# Tuning a helical minibinder against ERF4

A tryptophan in a greasy helical stretch is the most distinctive residue of this site on the Ras modification protein ERF4 from Serpula lacrymans var. lacrymans. Elsewhere, the site offers several arginines and a hydrophobic loop. All structures and binding effects described here were predicted, and none was measured.

Target sequence: MQKKARARPLIPKSSYYFGPPAIDSAYGTPPIGQIGVHHPREIVRIERDYSGGELIQFAPTYPLELEGRITPTQFLETINTINEILISAHSIRHSIVYNTLAVLTLQIWRVVMDSHYDKEMKRLQRAIDDLNASIYNPVGLNILWPRRVAFLFLEIEYY

Starting binder, 63 residues: SELRKALLLFKIRVTREDIADAEDYYNRLYNDEDGDPNDMRMAAMEIKKLTKRRAHLKYLLAQ

The predicted pose of the binder on its target:
């Protein structure tokens, strides 16, 4: 075998799709395999939302591929949690000492803001780990760490 | 003002981090024998966008 299956770019199938999914699609089937042990059968990619300009955030549109595994409400809460942390990581206004640091030297601003960014990245990792453990892994889904793909997508493995 | 300069310096630093992430992703795709060329193109375009953003922020800082 010269080629391996790769995560395919996925266009969410909307209510306008009239035919069955591709014959090799796993969507709508029960979970198969163990997360971390076996390969996922599909990867759902959530696109970046560029409507906020240069803010890193992901689109809140529920991908229909996830129907039957998580609800649209669970998905929206996931995206809102991830987006809030990403916006906070890139925003000075969420700093607890922002107004005090405005009168300090630029060197102190740099140290405080780098520490804030690192702290928010750790917070994001914990939030994703908690979402996976409580909501996604039990139903055969696994959220991948988006920094590995430079936050170009939020990827969800579908087992 | 000093606040404006501090905000611009923060944005430049975060943009630098974003560029590093995109370059790391591009390099992993480049080294992957089965890497998707479309993903490589997207990573290269992101690097270009972020580099332009950094240059613009540096221009604003210099004013």
């Amino acid at each position: 075998m010269q080629k391996k299956a790769r995560a395919r770019p996925l266009i969410p199938k909307s209510s306008y799709y009239f035919g069955p999914p591709a014959i090799d699609s796993a969507y709508g089937t029960p979970p198969i395999g163990q997360i971390g042990v076996h390969h996922p059968r599909e990867i759902v990619r959530i696109e970046r939302d560029y409507s906020g300009g240069e803010l890193i955030q992901f689109a809140p549109t529920y991908p229909l591929e996830l129907e039957g595994r998580i609800t649209p409400t669970q998905f929206l809460e996931t995206i809102n949690t991830i987006n809030e942390i990403l916006i906070s990581a890139h925003s000075i206004r969420h700093s607890i000492v922002y107004n005090t640091l405005a009168v300090l030297t630029l060197q102190i601003w740099r140290v405080v803001m780098d520490s804030h960014y690192d702290k928010e990245m750790k917070r994001l990792q914990r939030a994703i780990d908690d979402l996976n453990a409580s909501i996604y892994n039990p139903v055969g889904l696994n959220i991948l760490w988006p920094r590995r793909v430079a936050f170009l997508f939020l990827e969800i493995e579908y087992y | 003002s000093e606040l404006r300069k501090a905000l611009l310096l923060f944005k430049i630093r975060v943009t630098r981090e974003d560029i590093a992430d995109a370059e790391d992703y591009y390099n992993r795709l480049y080294n992957d024998e089965d890497g998707d060329p479309n993903d490589m193109r997207m990573a290269a375009m992101e690097i270009k966008k972020l580099t332009k953003r950094r240059a613009h922020l540096k221009y604003l800082l210099a004013q």

The binder's first helix ran from the target's Trp109, past its Arg147, to the loop carrying its Val149, Ala150 and Leu152. The second helix met that loop and nearby charged residues. Each mutant was made from the baseline, meaning the best design so far, and compared with it.

## 1. E2Q + Y25I + D39N

This mutant ranked lower than the starting design, and the model could not place it reliably. In the baseline, the binder's Glu2 grazed target Leu106, its Tyr25 lay against target Val149, Ala150 and Leu152, and its Asp39 formed a salt bridge with target Arg45. Losing either the ring or that charge pair could have hurt, but the replacements cannot be judged separately.

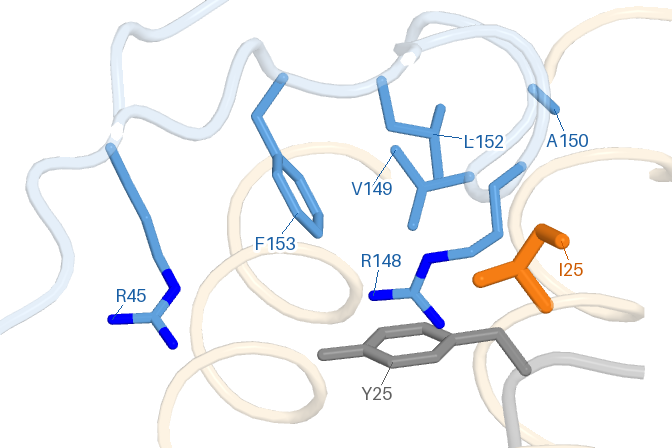
Y25I with the old side chain in gray, the new one in orange, and target residues including Val149, Ala150 and Leu152 in blue. The close-ups each come from a single predicted structure, whose polar contacts are dashed; the text follows the consensus of the predictions, so the two can differ.

## 2. A22Q

Computed binding went down sharply, and no dependable pose emerged. The binder's Ala22, in the first helix, had only brushed target Ala150. A light contact can mean that just a methyl group fits, and glutamine may have been too long for the gap.

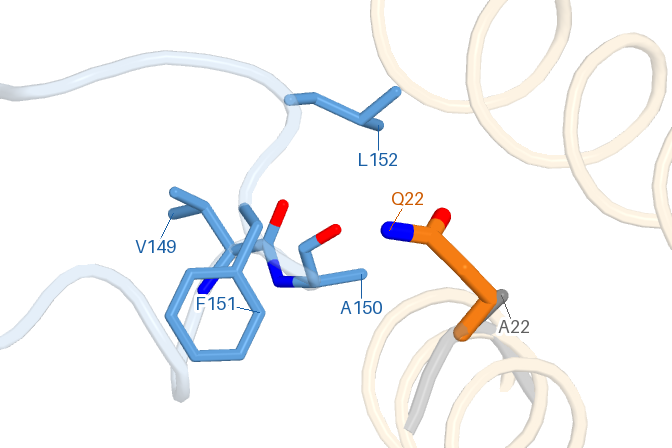
A22Q laid onto the baseline pose, beside target Ala150, Phe151 and Leu152.

## 3. D34N

D34N underperformed in silico, with its position on the target left uncertain. Asp34, in the loop between the binder's helices, had made a salt bridge with target Arg6. Asparagine keeps the shape but drops the charge, so this version of the binder may have relied on that pairing.

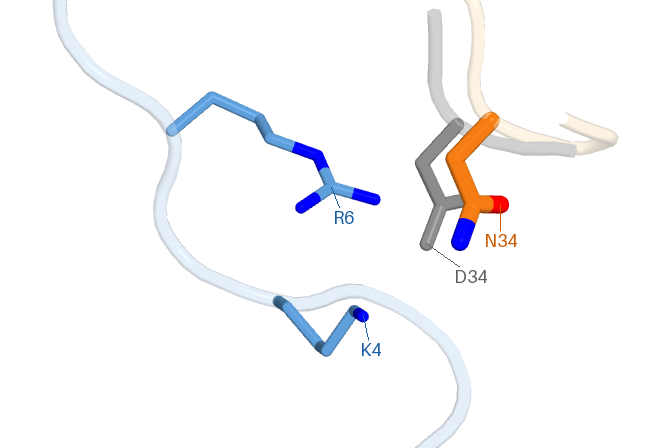
D34N superimposed on the baseline pose, near target Lys4 and Arg6.

## 4. Y25K

By the model, Y25K was much less likely to bind, and it had no trustworthy pose. The binder's Tyr25 had covered target Val149, Ala150 and Leu152 with a broad, flat ring. A thin, flexible lysine is probably a poor cover for that surface, and it brings positive charge into an arginine-rich region.

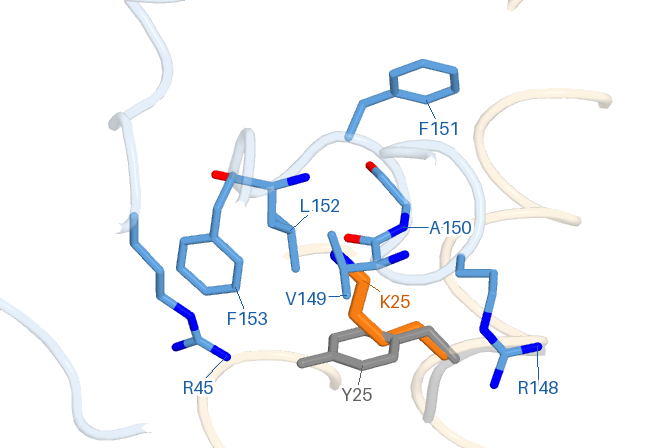
Y25K laid onto the baseline pose, with target Arg148, Val149, Ala150 and Leu152.

## 5. F10L + D21L + A22G

The trio ranked lower, and the model did not settle on a complex. The binder's Phe10 had rested against target Ser91 and Met113, while its Asp21 touched target Ala150 and paired with Arg147. The replacements shrank the first side chain, neutralized the second, and swapped Ala22 for glycine, which tends to loosen helices. Any of these could account for the loss.

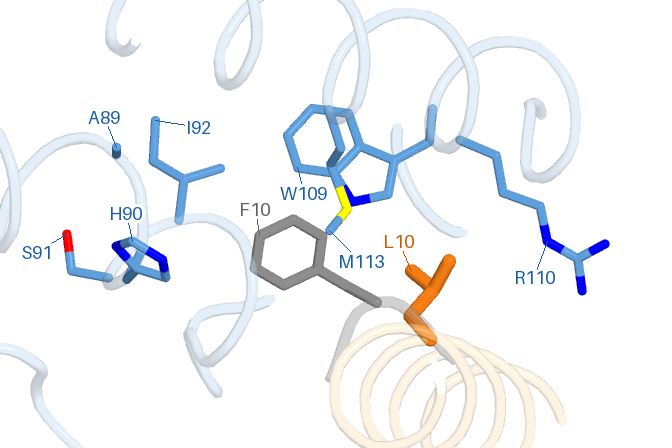
F10L among target His90, Ser91, Ile92 and Met113.

## 6. A22E

With glutamate at binder position 22, computed binding fell steeply and the placement became unreliable. Glutamate is about as long as glutamine and fared similarly, which points more to limited room beside target Ala150 than to charge.

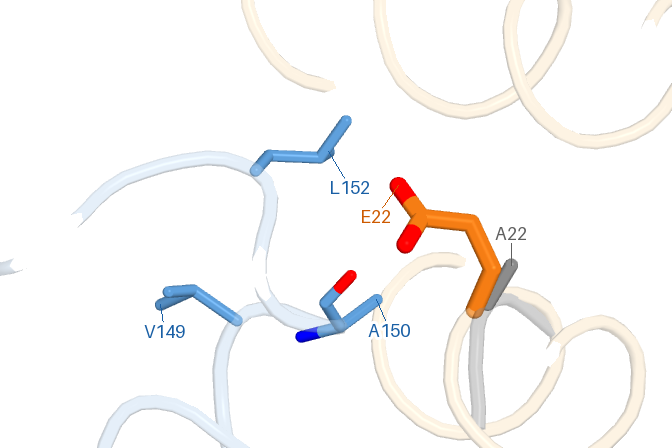
A22E overlaid on the baseline pose, next to target Val149, Ala150 and Leu152.

## 7. A22P

Proline here also underperformed in silico, again without a convincing pose. It is compact, but it lacks the backbone NH needed for hydrogen bonding in the middle of a helix. It may have distorted the binder just where Ala22 had approached target Ala150.

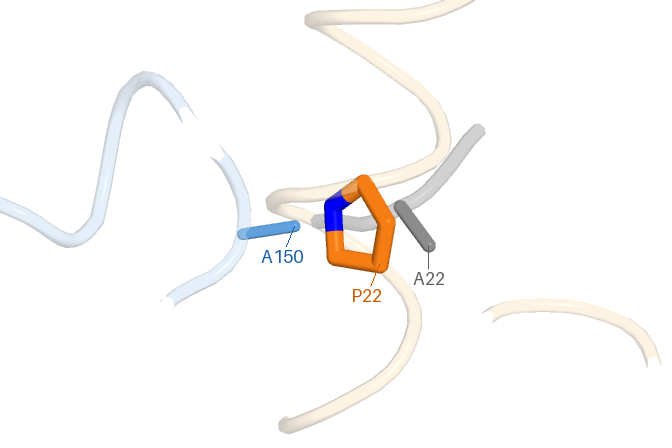
A22P laid onto the baseline pose, beside target Ala150.

## 8. Y25V

This mutant ranked far lower, and its docking was uncertain. Valine is hydrophobic, but it is short and its branching suits helices poorly. It probably could not span target Val149, Ala150 and Leu152 as the binder's tyrosine had, suggesting that greasiness alone was not enough.

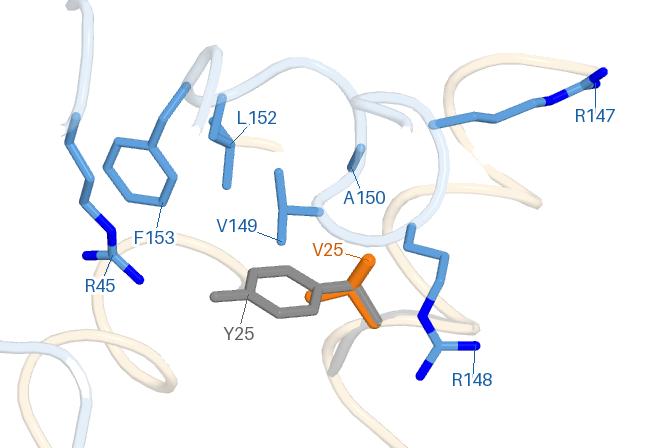
Y25V superimposed on the baseline pose, facing target Val149, Ala150 and Leu152.

## 9. L3P

Computed binding went up strongly, and L3P became the baseline. The binder's Leu3 had contacted target Tyr98 and Trp109, whereas Pro3 kept only Trp109, so the contacts do not explain the gain. Proline is well tolerated in the first turn of a helix, where its missing NH costs little. It may have stiffened the helix start or let it sit differently against the target.

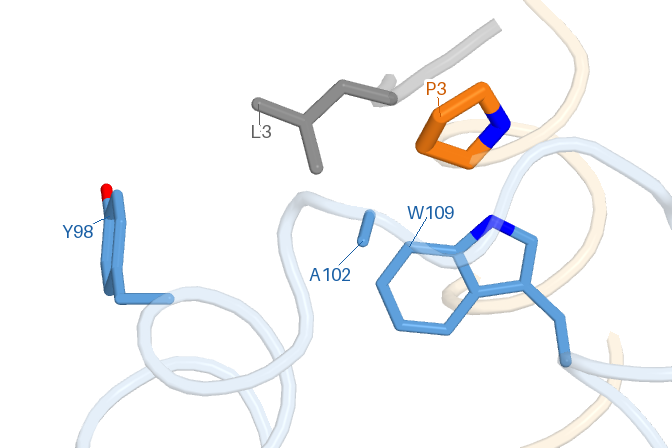
L3P with target Tyr98, Ala102 and Trp109.

## 10. P3L + R13K + Y25F

The ranking was essentially unchanged, so the baseline stayed. The restored binder Leu3 made no consistent contact, and Lys13 only skimmed target Asp114, as Arg13 had in this baseline. Phe25 retained target Val149 and Leu152 and traded Ala150 for Phe153. The binder's Met42 gained target Leu152, while its Ala6 and Leu9 lost target Trp109 and Leu106, respectively.

Phenylalanine seemed able to stand in for tyrosine. However, undoing the proline carried no net cost here, so the replacements may have offset one another.

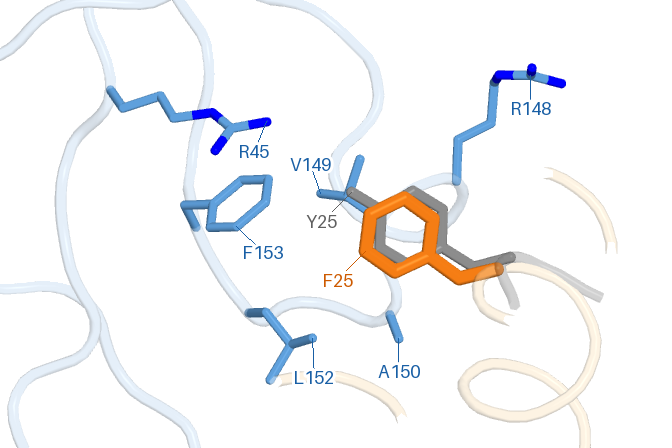
Y25F against target Val149, Leu152 and Phe153.

## 11. A20K + E23Q + D34N

This combination outperformed the baseline in silico, and all three replacements were carried forward. None of these binder positions held a lasting target contact before or after. The gains appeared near the start of the first helix, where the binder's Ala6 met target Leu101 and made a backbone hydrogen bond to Trp109, and its Leu7 reached target Val97.

The effect was presumably indirect, perhaps through the binder's more positive charge, and no single replacement can take credit. D34N had ranked lower alone, but in this baseline Asp34 no longer had a salt bridge to lose.

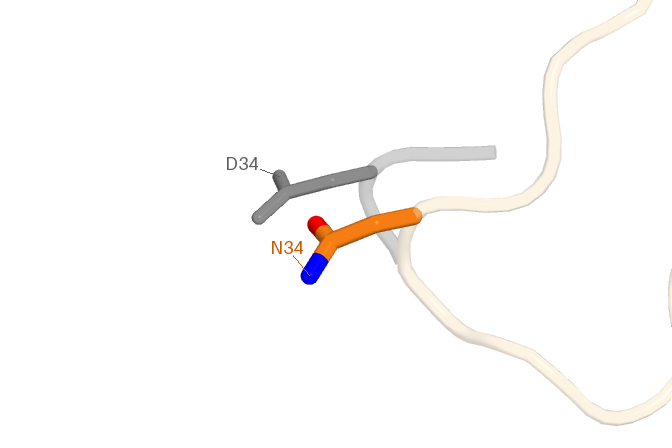
D34N, with no target residue close enough to be drawn.

## 12. E46Y

E46Y was more likely to bind, by the model, and took over as the baseline. Glu46, in the binder's second helix, had touched target Leu152 and formed a salt bridge with target Arg48. Tyr46 gave up the bridge and kept Leu152. The binder's Met42 now reached Leu152 too, while its Tyr25 lost target Ala150. Enclosing the leucine more fully may have been worth more than a charge pair, which has to compete with water.

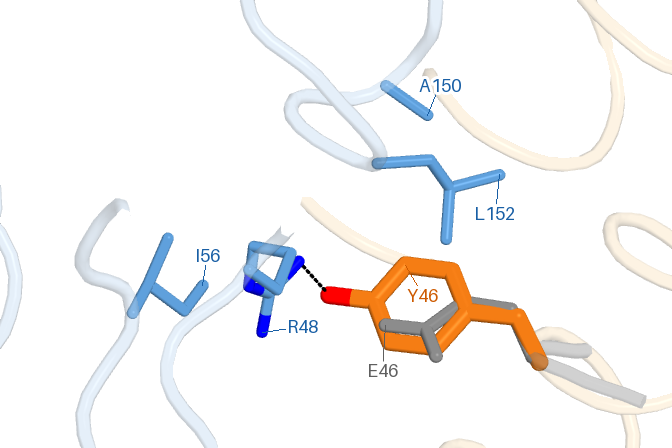
E46Y with target Arg48, Ile56, Ala150 and Leu152.

## 13. K5R + D18E + D21G

Computed binding dropped a long way. The binder's Lys5 had been free of the target, but Arg5 came near the like charge of target Arg110. Glu18 kept the hydrogen bond that Asp18 made to target His90, without the close packing. Gly21 lost the salt bridge of Asp21 to target Arg147 and only grazed Ala150.

Contacts also shifted along the first helix. The binder's Pro3 left target Leu101, and its Ala6 gained target Met113 but lost the hydrogen bond to Trp109. The missing Arg147 bridge is a plausible cause, though it was not isolated.

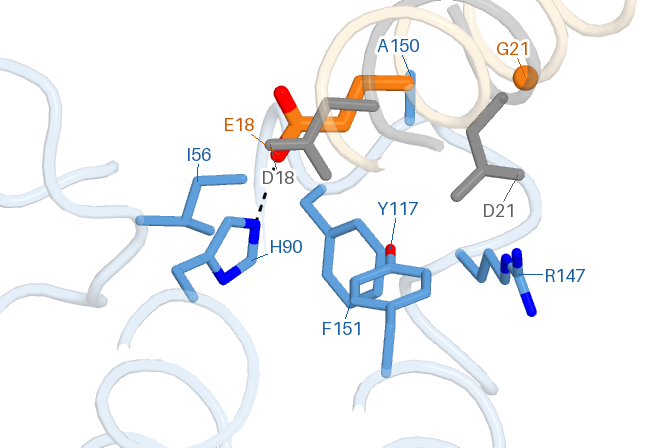
D18E + D21G near target His90, Arg147 and Ala150.

## 14. Y25S

Serine underperformed badly in silico and left the model without a firm pose. It kept a hydroxyl but removed the binder's ring from target Val149 and Leu152. Together with the lysine, valine and phenylalanine results, this suggests that the ring was the useful part of Tyr25.

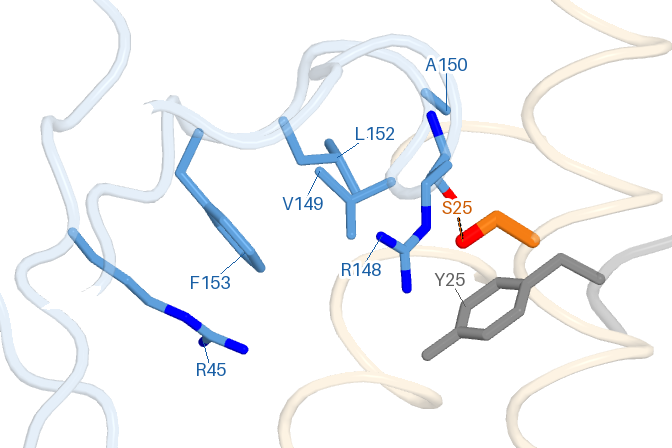
Y25S beside target Val149, Ala150 and Leu152.

## 15. E2L

This replacement ranked lower. The binder's Glu2 had made only glancing contact with target Leu101 and Leu106, and Leu2 settled against both, so the contacts do not account for the result. One possibility is that glutamate helped the binder itself, since negative charge stabilizes the start of a helix.

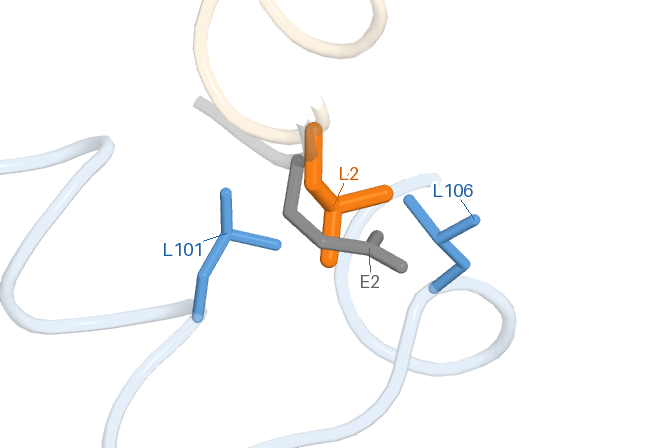
E2L next to target Leu101 and Leu106.

## 16. A22K

The model judged A22K far less likely to bind. Where the binder's Ala22 had just brushed target Ala150, Lys22 pressed against Ala150 and Leu152 and hydrogen-bonded to the Ala150 backbone. It also approached the positive charge of target Arg48, and the binder's Asp18 lost its hydrogen bond to target His90.

New contacts elsewhere, including binder Tyr25 with target Ala150, did not make up for this. Repulsion may have contributed, but crowding better fits the shared failure of glutamine, glutamate and lysine.

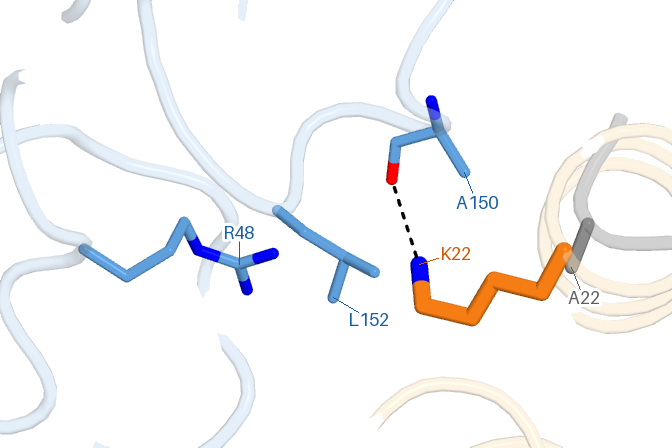
A22K with target Arg48, Ala150 and Leu152.

## 17. E17Y

Computed binding went down heavily. The binder's Glu17 had lain against target Tyr117 and formed a salt bridge with Arg147. Tyr17 kept Tyr117 and hydrogen-bonded to target Asp114, but the bridge was gone. The binder's Val14 also lost target Tyr117, its Leu9 moved from target Met113 to Trp109, and its Arg13 drew near target Arg110. The ring probably both removed a valuable charge pair and nudged the helix out of place.

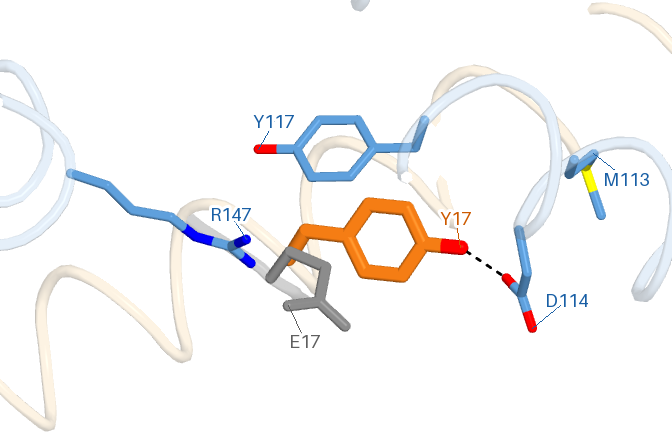
E17Y among target Met113, Asp114, Tyr117 and Arg147.

## The best design and what the target wants

Mutant 12 was the best overall, carrying L3P + A20K + E23Q + D34N + E46Y. It ranked far higher than the starting design, and its interface was predicted with confidence.

Final binder: SEPRKALLLFKIRVTREDIKDAQDYYNRLYNDENGDPNDMRMAAMYIKKLTKRRAHLKYLLAQ

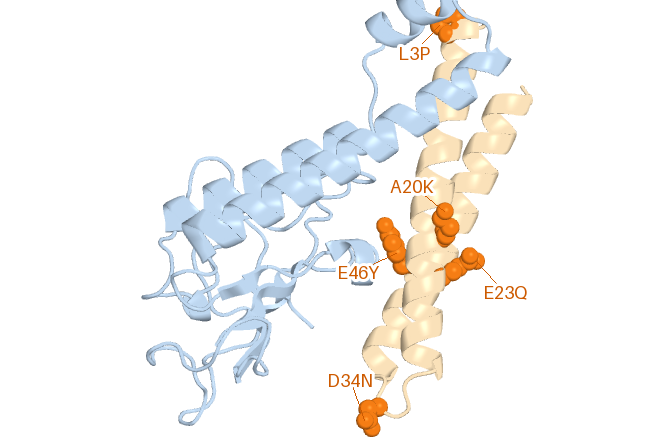
The final complex, with the target in pale blue, the binder in pale orange, and side chains that differ from the start as orange spheres.

The predictions favor aromatic side chains at binder positions 25 and 46, which joined Met42 around the target's Val149, Leu152 and Phe153. They also favor acids at binder positions 17 and 21, facing target Arg147, with the more direct evidence for Glu17. Position 22 did best as alanine.

Near target Leu101 and Trp109, the preferred helix start kept Glu2 and carried Pro3, although the proline's benefit may depend on context. The binder's Phe10 nestled among target His90, Ile92 and Met113. Its Arg13, Asp18, Asp39 and Arg53 paired with target Asp114, His90, Arg45 and Glu54, respectively. These are sensible contacts to keep, but none was tested alone.

By the model, the things to avoid are long side chains or proline at binder position 22, non-aromatic residues at 25, and loss of the acids facing target Arg147. Extra contacts were not enough in themselves, since both Leu2 and Lys22 touched the target more and ranked lower.